Editing a minibinder against dTTP/UTP pyrophosphatase

The target was dTTP/UTP pyrophosphatase from Mesoaciditogaceae.

Target sequence: MSMITLASSSPRRKDLLEKLFKEIEIVYPDVDESILEFESARNMVLRLSKMKATSIKRDNIVIGADTTVEIEGKILGKPKDEFEAYEMLKLLSGKWHTVHTGICATLKDKIINFVESTRVKFYVLDDETINNYIKTGSPMDKAGAYGIQEDLGMILVERIEGDFFTIIGLPVSRLWWEMKENNFI

Starting binder: MIRISREEIEEKYAENDADDYPVSVEAEDDEGTSEYDVYKDEDGNYKVFGFEDDELTEYDEDEVEILD

The two are predicted to dock like this:
């Protein structure tokens, strides 16, 4: 029985990983998550997931992750306040956007690092829907001001193309098969 | 020397629908294949960035070759 260390504060990632592994240790990495000028969304999550995983020293598997939302080339992080949450949801309304999740898994001197990307389409959202969602507080700890599976976030998404769990923040299927192919598990 | 395909850069920009944001491009360097960030400036020239020593660094023109 091997313990898995998850270098993430996301309860959603913890919940998903617990379906695959019995013993999960949660560690909160202390890394600079600032957005860098001229860095693409894809490369940002690739870098940050790696920084989170490699910042934690263990003899067992360490998993780091980072998720962001990209629309029309713009990176949408977590909203600073309710006004920014409204602006983000308004921008996403009625459009396709991309959710990128970077994953890094380390085991001793082995490393797995990849990005999964999923396209997501929102319904056209009226102000009442947006404001009711913001009142739940749910948007405030999520990239792009939304979570597909929580509270009123469940009614925003019209369609997805790609891996569903990437939107949640952990592409569990690709992670599993990458780990198996690289003898992590 | 970083060697990047112009065709690949153009494909990434076409997918994005926005010219004033960076795109991720795979390129060959002296150590193999790596991901770089490419930004198209106002004059249509490509600037190339990589992450080194905890910083995102712009490479000089003599460090990058754009392949046609």
């Amino acid at each position: 029985m091997s313990m898995i260390t998850l270098a993430s504060s996301s309860p959603r990632r913890k919940d998903l990983l617990e379906k695959l592994f019995k013993e999960i240790e949660i560690v909160y990495p202390d890394v600079d998550e600032s957005i860098l000028e001229f860095e693409s969304a894809r490369n940002m999550v690739l870098r940050l997931s790696k920084m989170k995983a490699t910042s934690i020293k263990r003899d067992n598997i360490v998993i780091g992750a980072d998720t962001t939302v990209e629309i029309e080339g713009k990176i949408l992080g977590k909203p600073k306040d309710e006004f920014e949450a409204y602006e983000m949801l308004k921008l996403l309304s009625g459009k396709w956007h991309t959710v990128h999740t970077g994953i890094c898994a380390t085991l001793k001197d082995k490393i797995i690092n990849f990005v999964e990307s999923t396209r997501v389409k929102f319904y056209v959202l009226d102000d009442e829907t947006i404001n009711n969602y913001i009142k739940t507080g749910s948007p405030m700890d999520k990239a792009g001001a939304y979570g597909i599976q929580e509270d009123l976030g469940m009614i925003l998404v019209e369609r997805i193309e790609g891996d569903f769990f990437t939107i949640i923040g952990l592409p569990v299927s690709r992670l599993w098969w990458e780990m198996k192919e690289n003898n992590f598990i | 020397m970083i060697r990047i395909s112009r065709e690949e850069i153009e494909e990434k920009y076409a997918e994005n629908d926005a010219d004033d944001y960076p795109v991720s491009v795979e390129a060959e360097d002296d150590e193999g294949t790596s991901e770089y960030d490419v930004y198209k400036d106002e004059d249509g020239n490509y600037k190339v960035f990589g992450f080194e020593d905890d910083e995102l660094t712009e490479y000089d023109e003599d460090e990058v070759e754009i392949l046609d």

Every structure and binding outcome here was computed, not measured.

1. Asn16Tyr/Phe49Trp/Leu56Val edited the starting binder, the first reference. Asn16 grazed target Glu70, Phe49 lay against target Phe38, and Leu56 met target Leu36, Phe38 and Glu39. The model rated the variant far less likely to bind and found no reliable pose. Resizing both partners of Phe38 may have spoiled the fit.

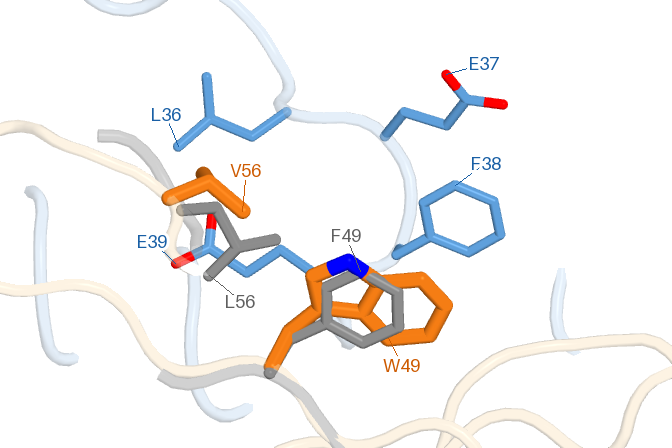
Leu56Val and Phe49Trp overlaid on the reference pose near target Leu36 to Glu39, with old side chains gray, new ones orange and target residues blue. Throughout, dashed lines are the polar contacts of just the one model drawn; the text counts only contacts that most of the models share.

2. Phe49Ile/Phe51Leu/Leu56Met changed the binder's contacts with target Leu36, Phe38, Glu39 and, through Phe51, Arg47. Binding became much less likely, by the model, with no dependable placement. The edits were all hydrophobic, which suggests that greasiness alone could not replace the original shapes.

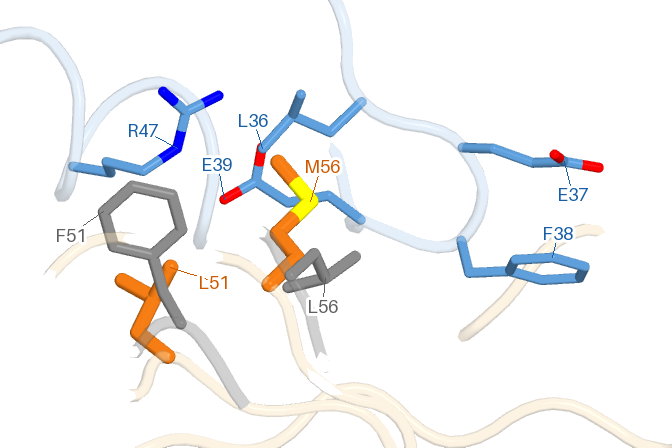
Leu56Met and Phe51Leu overlaid on the reference pose near target Leu36 to Glu39 and Arg47.

3. In Tyr21Ser/Pro22Lys/Phe51Trp, the old residues touched target Gly73, the Phe38 to Ser40 stretch, and Leu36 and Arg47, respectively. This variant was predicted to be far less likely to bind, and its position was uncertain. Losing proline's rigidity could have loosened the binder loop.

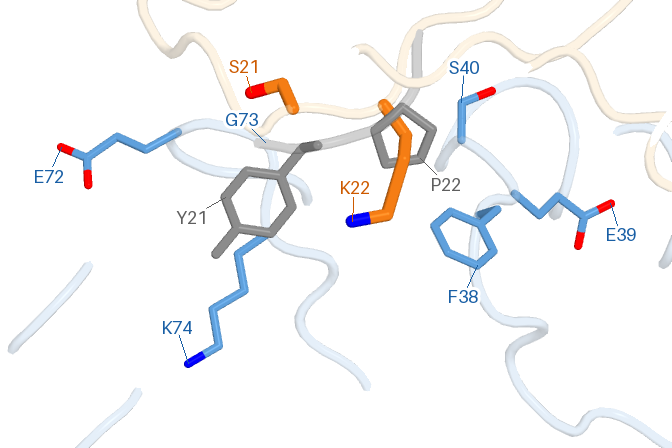
Pro22Lys and Tyr21Ser overlaid on the reference pose near target Phe38 to Ser40 and Glu72 to Lys74.

4. Ala18Ser/Tyr39Ile/Phe49Tyr altered a residue that brushed target Glu72 and two rings resting on target Phe38. The modelled chance of binding fell sharply, leaving no trustworthy pose. Removing one ring and making the other more polar plausibly disturbed the packing around Phe38.

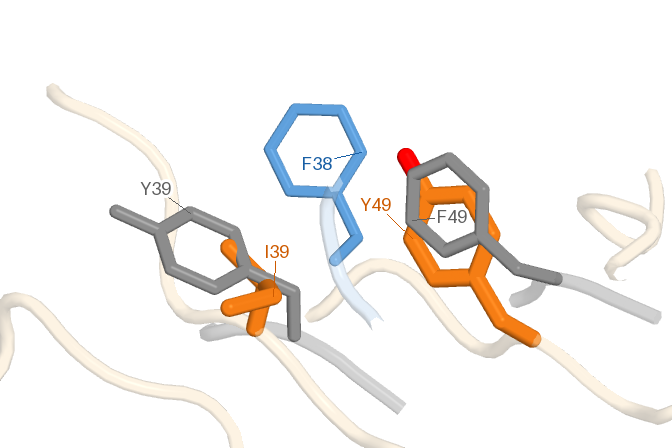
Tyr39Ile and Phe49Tyr beside target Phe38.

5. Asp17Asn/Ser24Ala paired a position lacking steady contact with a serine that touched target Arg42 and hydrogen-bonded to target Asn43. The variant was more likely to bind, by the model, and became the reference. Ala24 still met Arg42, while binder Glu35 gained packing against Arg42 and binder Asp37 against target Ser40. Hydrogen bonds to Asn43 from position 24 and the binder's Tyr36 backbone disappeared. Closer packing may have outweighed them, though removing Asp17's charge could also have helped.

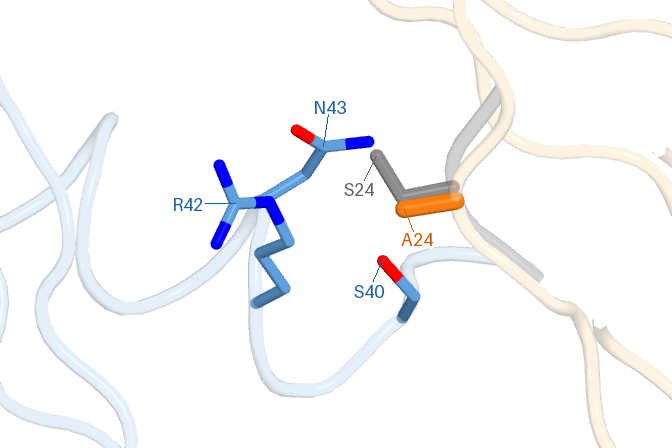
Ser24Ala beside target Ser40, Arg42 and Asn43.

6. Phe51Tyr/Leu56Tyr replaced the phenylalanine against target Leu36 and Arg47 and the leucine against target Leu36, Phe38 and Glu39. The model judged it less likely to bind. Yet both tyrosines kept those contacts, Tyr51 added hydrogen bonds to Glu39 and Arg47, and Tyr56 bonded to the Phe38 backbone. The contacts did not explain the decline.

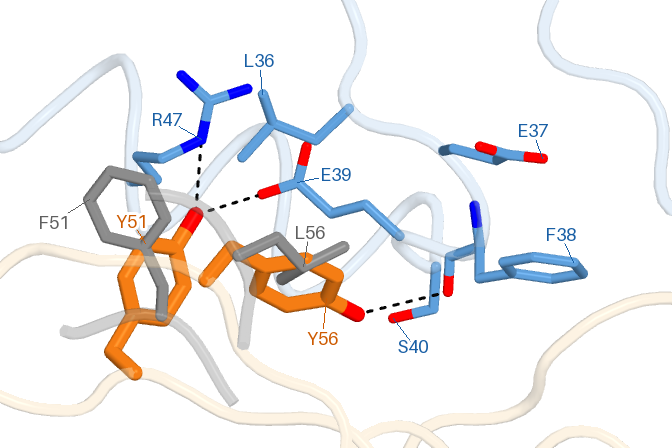
Leu56Tyr and Phe51Tyr beside target Leu36 to Ser40 and Arg47.

7. Pro22Ile/Tyr46Trp changed the proline against target Phe38 and Glu39, plus a strand residue with no lasting target contact. By the model, it was much less likely to bind, and no convincing complex emerged. Proline's compact ring may again have been missed, although Trp46 could have disturbed the fold.

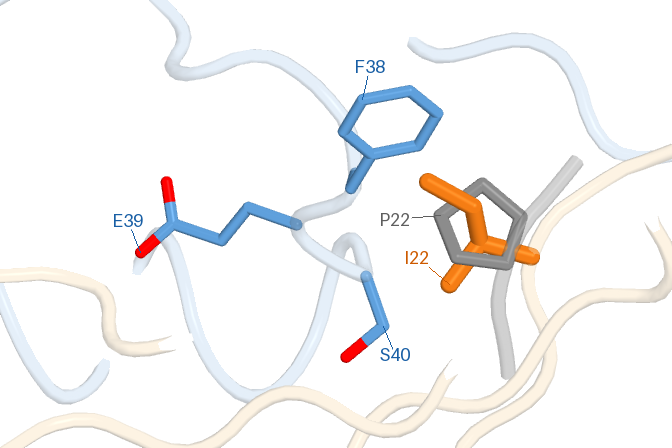
Pro22Ile beside target Phe38, Glu39 and Ser40.

8. Tyr21His/Glu35Asp/Tyr36Glu came next. Tyr21 lay against target Gly73 and Lys74, Glu35 formed a salt bridge with target Arg42, and Tyr36 skimmed target Asn43. The predicted likelihood of binding dropped steeply, without a settled pose. Aspartate keeps the charge but is shorter, so it may have reached Arg42 poorly.

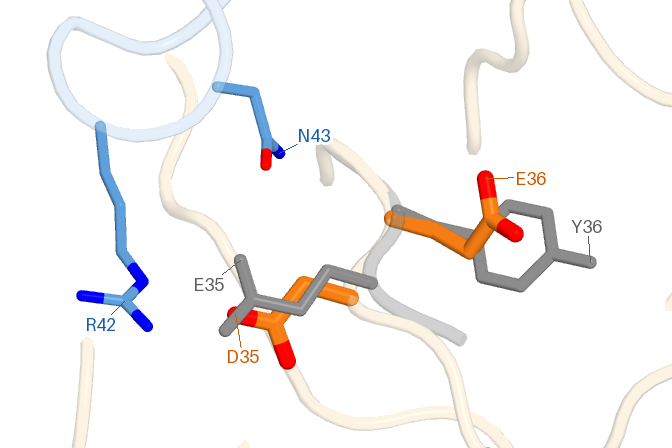
Glu35Asp and Tyr36Glu overlaid on the reference pose near target Arg42 and Asn43.

9. Asn16Leu/Phe51Tyr/Leu56Arg combined an edit at the fringe of target Glu70, Glu72 and Gly73 with two at the patch spanning target Leu36, Phe38, Glu39 and Arg47. The model found it far more likely to bind, making it the new reference. Leu16 settled against Glu70, and Tyr51 hydrogen-bonded to Glu39 while still touching Arg47. Arg56 lay along Leu36 and Glu39 and bonded to the backbone of target Glu37 and Phe38. A positive hydrogen-bond donor plausibly suited this acidic loop. Tyr51 had also appeared in variant 6, pointing to Arg56 or Leu16 as the difference.

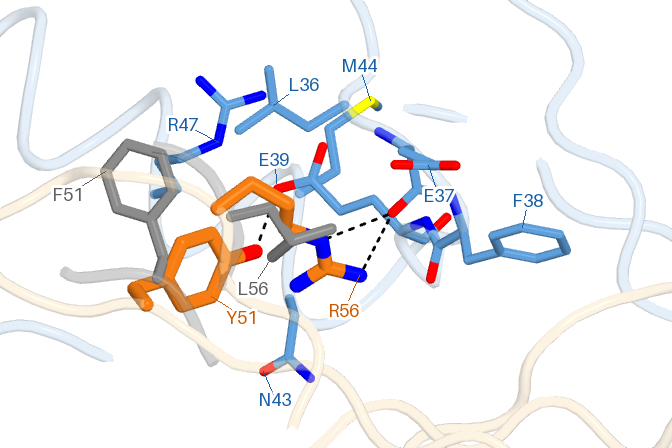
Leu56Arg and Phe51Tyr beside target Leu36 to Glu39, Asn43, Met44 and Arg47.

10. Ala24Val/Tyr39His, made on that reference, altered the binder's contacts with target Arg42 and Phe38, respectively. This pair was much less likely to bind, by the model. Both contacts survived and binder Asp54 gained a salt bridge to target Lys50, but binder Pro22 shifted from target Glu39 to Ser40. Branched valine may have nudged the binder aside, or histidine covered Phe38 less well.

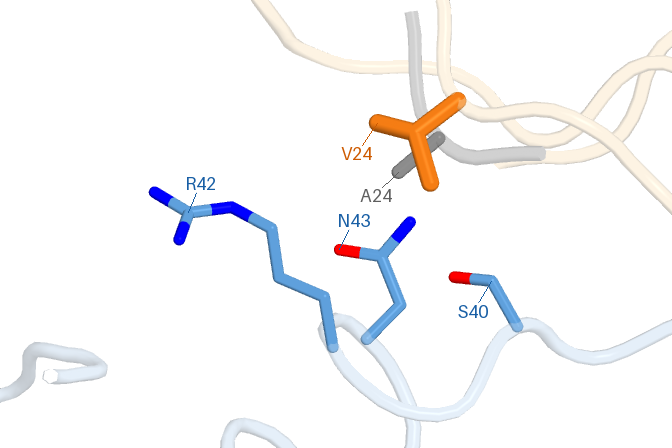
Ala24Val beside target Ser40, Arg42 and Asn43.

11. Pro22Phe/Glu35Asp/Tyr36Asp replaced residues that met target Phe38 and Glu39, paired with target Arg42, and grazed target Asn43. The model made binding far less likely and could not place the binder reliably. Losing the proline and shortening the acid were both possible causes.

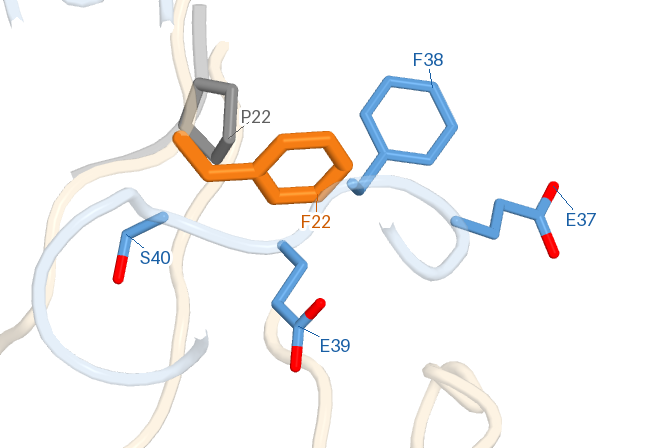
Pro22Phe overlaid on the reference pose near target Glu37 to Ser40.

12. Asp54Phe/Thr57Val/Ile66Phe changed three binder positions with no persistent target contact. Predicted to be more likely to bind, it took over as the reference. Phe54 reached target Lys50 and Met51, and binder Tyr51 added contacts with target Leu36 and Glu39 and a hydrogen bond to the Asn43 backbone. A ring against methionine and lysine's hydrocarbon stem probably extended the interface. Val57 and Phe66 stayed clear of the target, but indirect contributions remained possible.

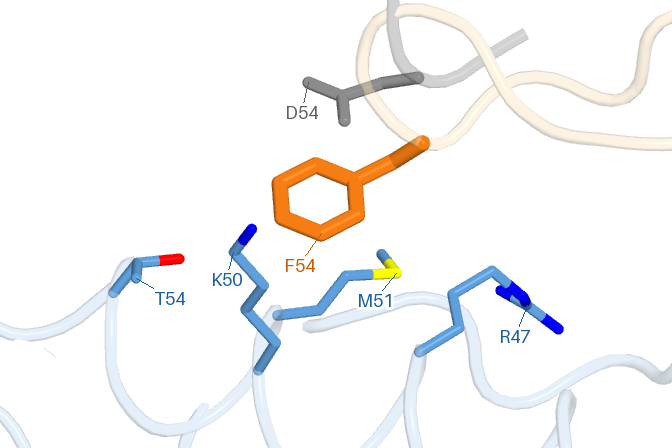
Asp54Phe beside target Arg47, Lys50, Met51 and Thr54.

13. Leu16Phe/Glu35Lys/Phe49Ile, built on that design, altered a light touch near target Glu70, the salt bridge to target Arg42 and a ring against target Phe38. It was far less likely to bind, by the model, and lacked a credible pose. Lysine would be expected to repel Arg42, and Ile49 had also featured in variant 2.

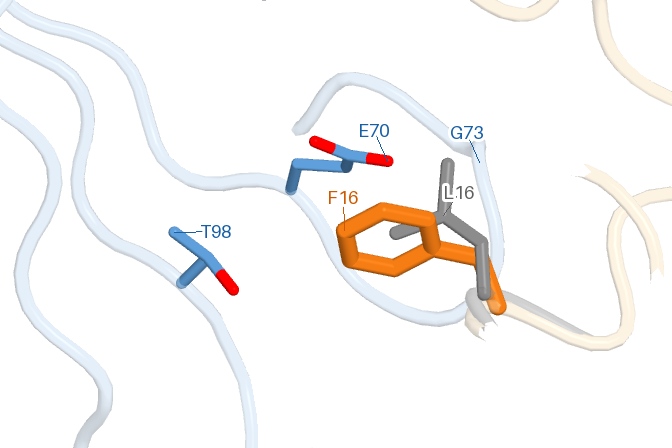
Leu16Phe overlaid on the reference pose near target Glu70, Gly73 and Thr98.

14. Tyr36Leu/Tyr39Asn replaced one tyrosine that now had a backbone hydrogen bond to target Asn43 and another lying against target Phe38. The computed chance of binding fell a long way. Both interactions persisted, and binder Leu16 gained contact with target Glu72. Small, polar asparagine was probably a poor partner for Phe38, though the edits were not separated.

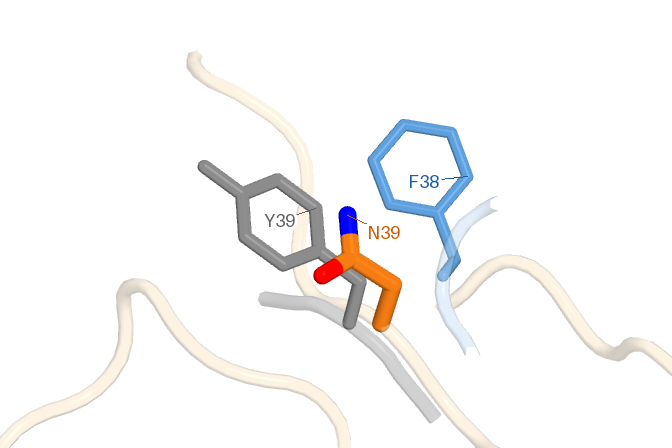
Tyr39Asn beside target Phe38.

15. Pro22Gln/Ala24Ile/Tyr36Trp edited the binder where it met target Phe38 and Glu39, Arg42, and Asn43, respectively. The model considered it much less likely to bind and gave no firm placement. As in variant 10, a branched residue at 24 may have been too bulky, here compounded by the missing proline.

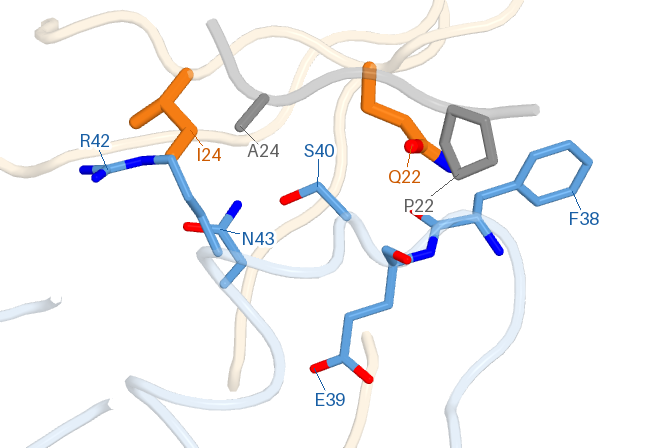
Pro22Gln and Ala24Ile beside target Phe38 to Ser40, Arg42 and Asn43.

16. Asp37Ser/Phe54His/Arg56Tyr changed the aspartate hydrogen-bonded to target Ser40 and Asn43, the ring against target Lys50 and Met51, and the arginine holding the backbone of target Glu37 and Phe38. Binding was far less likely, by the model, with no dependable pose. Disturbing three anchors together probably cost too much.

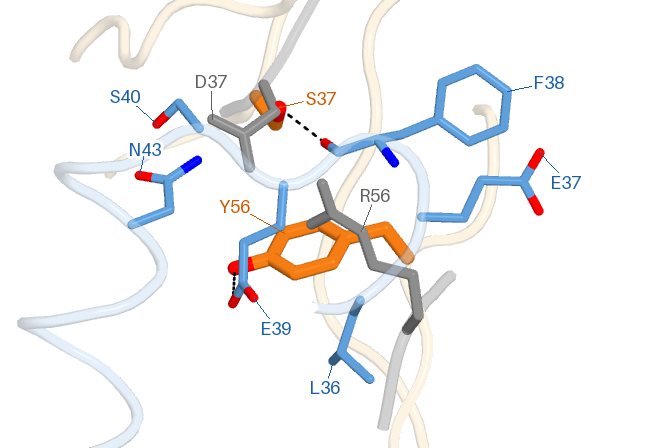
Arg56Tyr and Asp37Ser beside target Leu36 to Ser40 and Asn43.

Variant 12 was the best overall, with a confidently modelled interface and a far higher predicted likelihood of binding than the start. It carried Asn16Leu/Asp17Asn/Ser24Ala/Phe51Tyr/Asp54Phe/Leu56Arg/Thr57Val/Ile66Phe.

Final binder: MIRISREEIEEKYAELNADDYPVAVEAEDDEGTSEYDVYKDEDGNYKVFGYEDFERVEYDEDEVEFLD

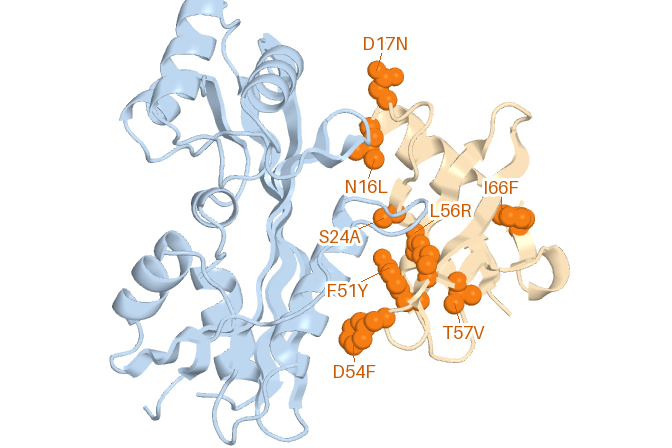
The final complex, with the target pale blue, the binder pale orange and side chains that differ from the start as orange spheres.

For this target, the predictions favor a binder that surrounds the Leu36 to Ser40 loop and follows the adjoining helix. Target Phe38 was best served by binder Pro22, Tyr39 and Phe49, a rigid loop residue and two aromatic rings. The target's acidic loop suited hydrogen-bond donors, with binder Tyr51 reaching Glu39 and Arg56 holding the backbone.

Along the helix, the predictions favor a long acid at binder position 35 for target Arg42, a small residue at 24, Asp37 for target Ser40 and Asn43, and a hydrophobic ring at 54 for target Lys50 and Met51. Binder Tyr21 supplied an outer contact with target Gly73 and Lys74.

They weigh against replacing binder Pro22, altering the rings around target Phe38, branching at position 24, shortening or reversing the acid at 35, and tyrosine at 56. Because edits always came in groups, these preferences are inferences, and extra hydrogen bonds alone did not guarantee a better prediction.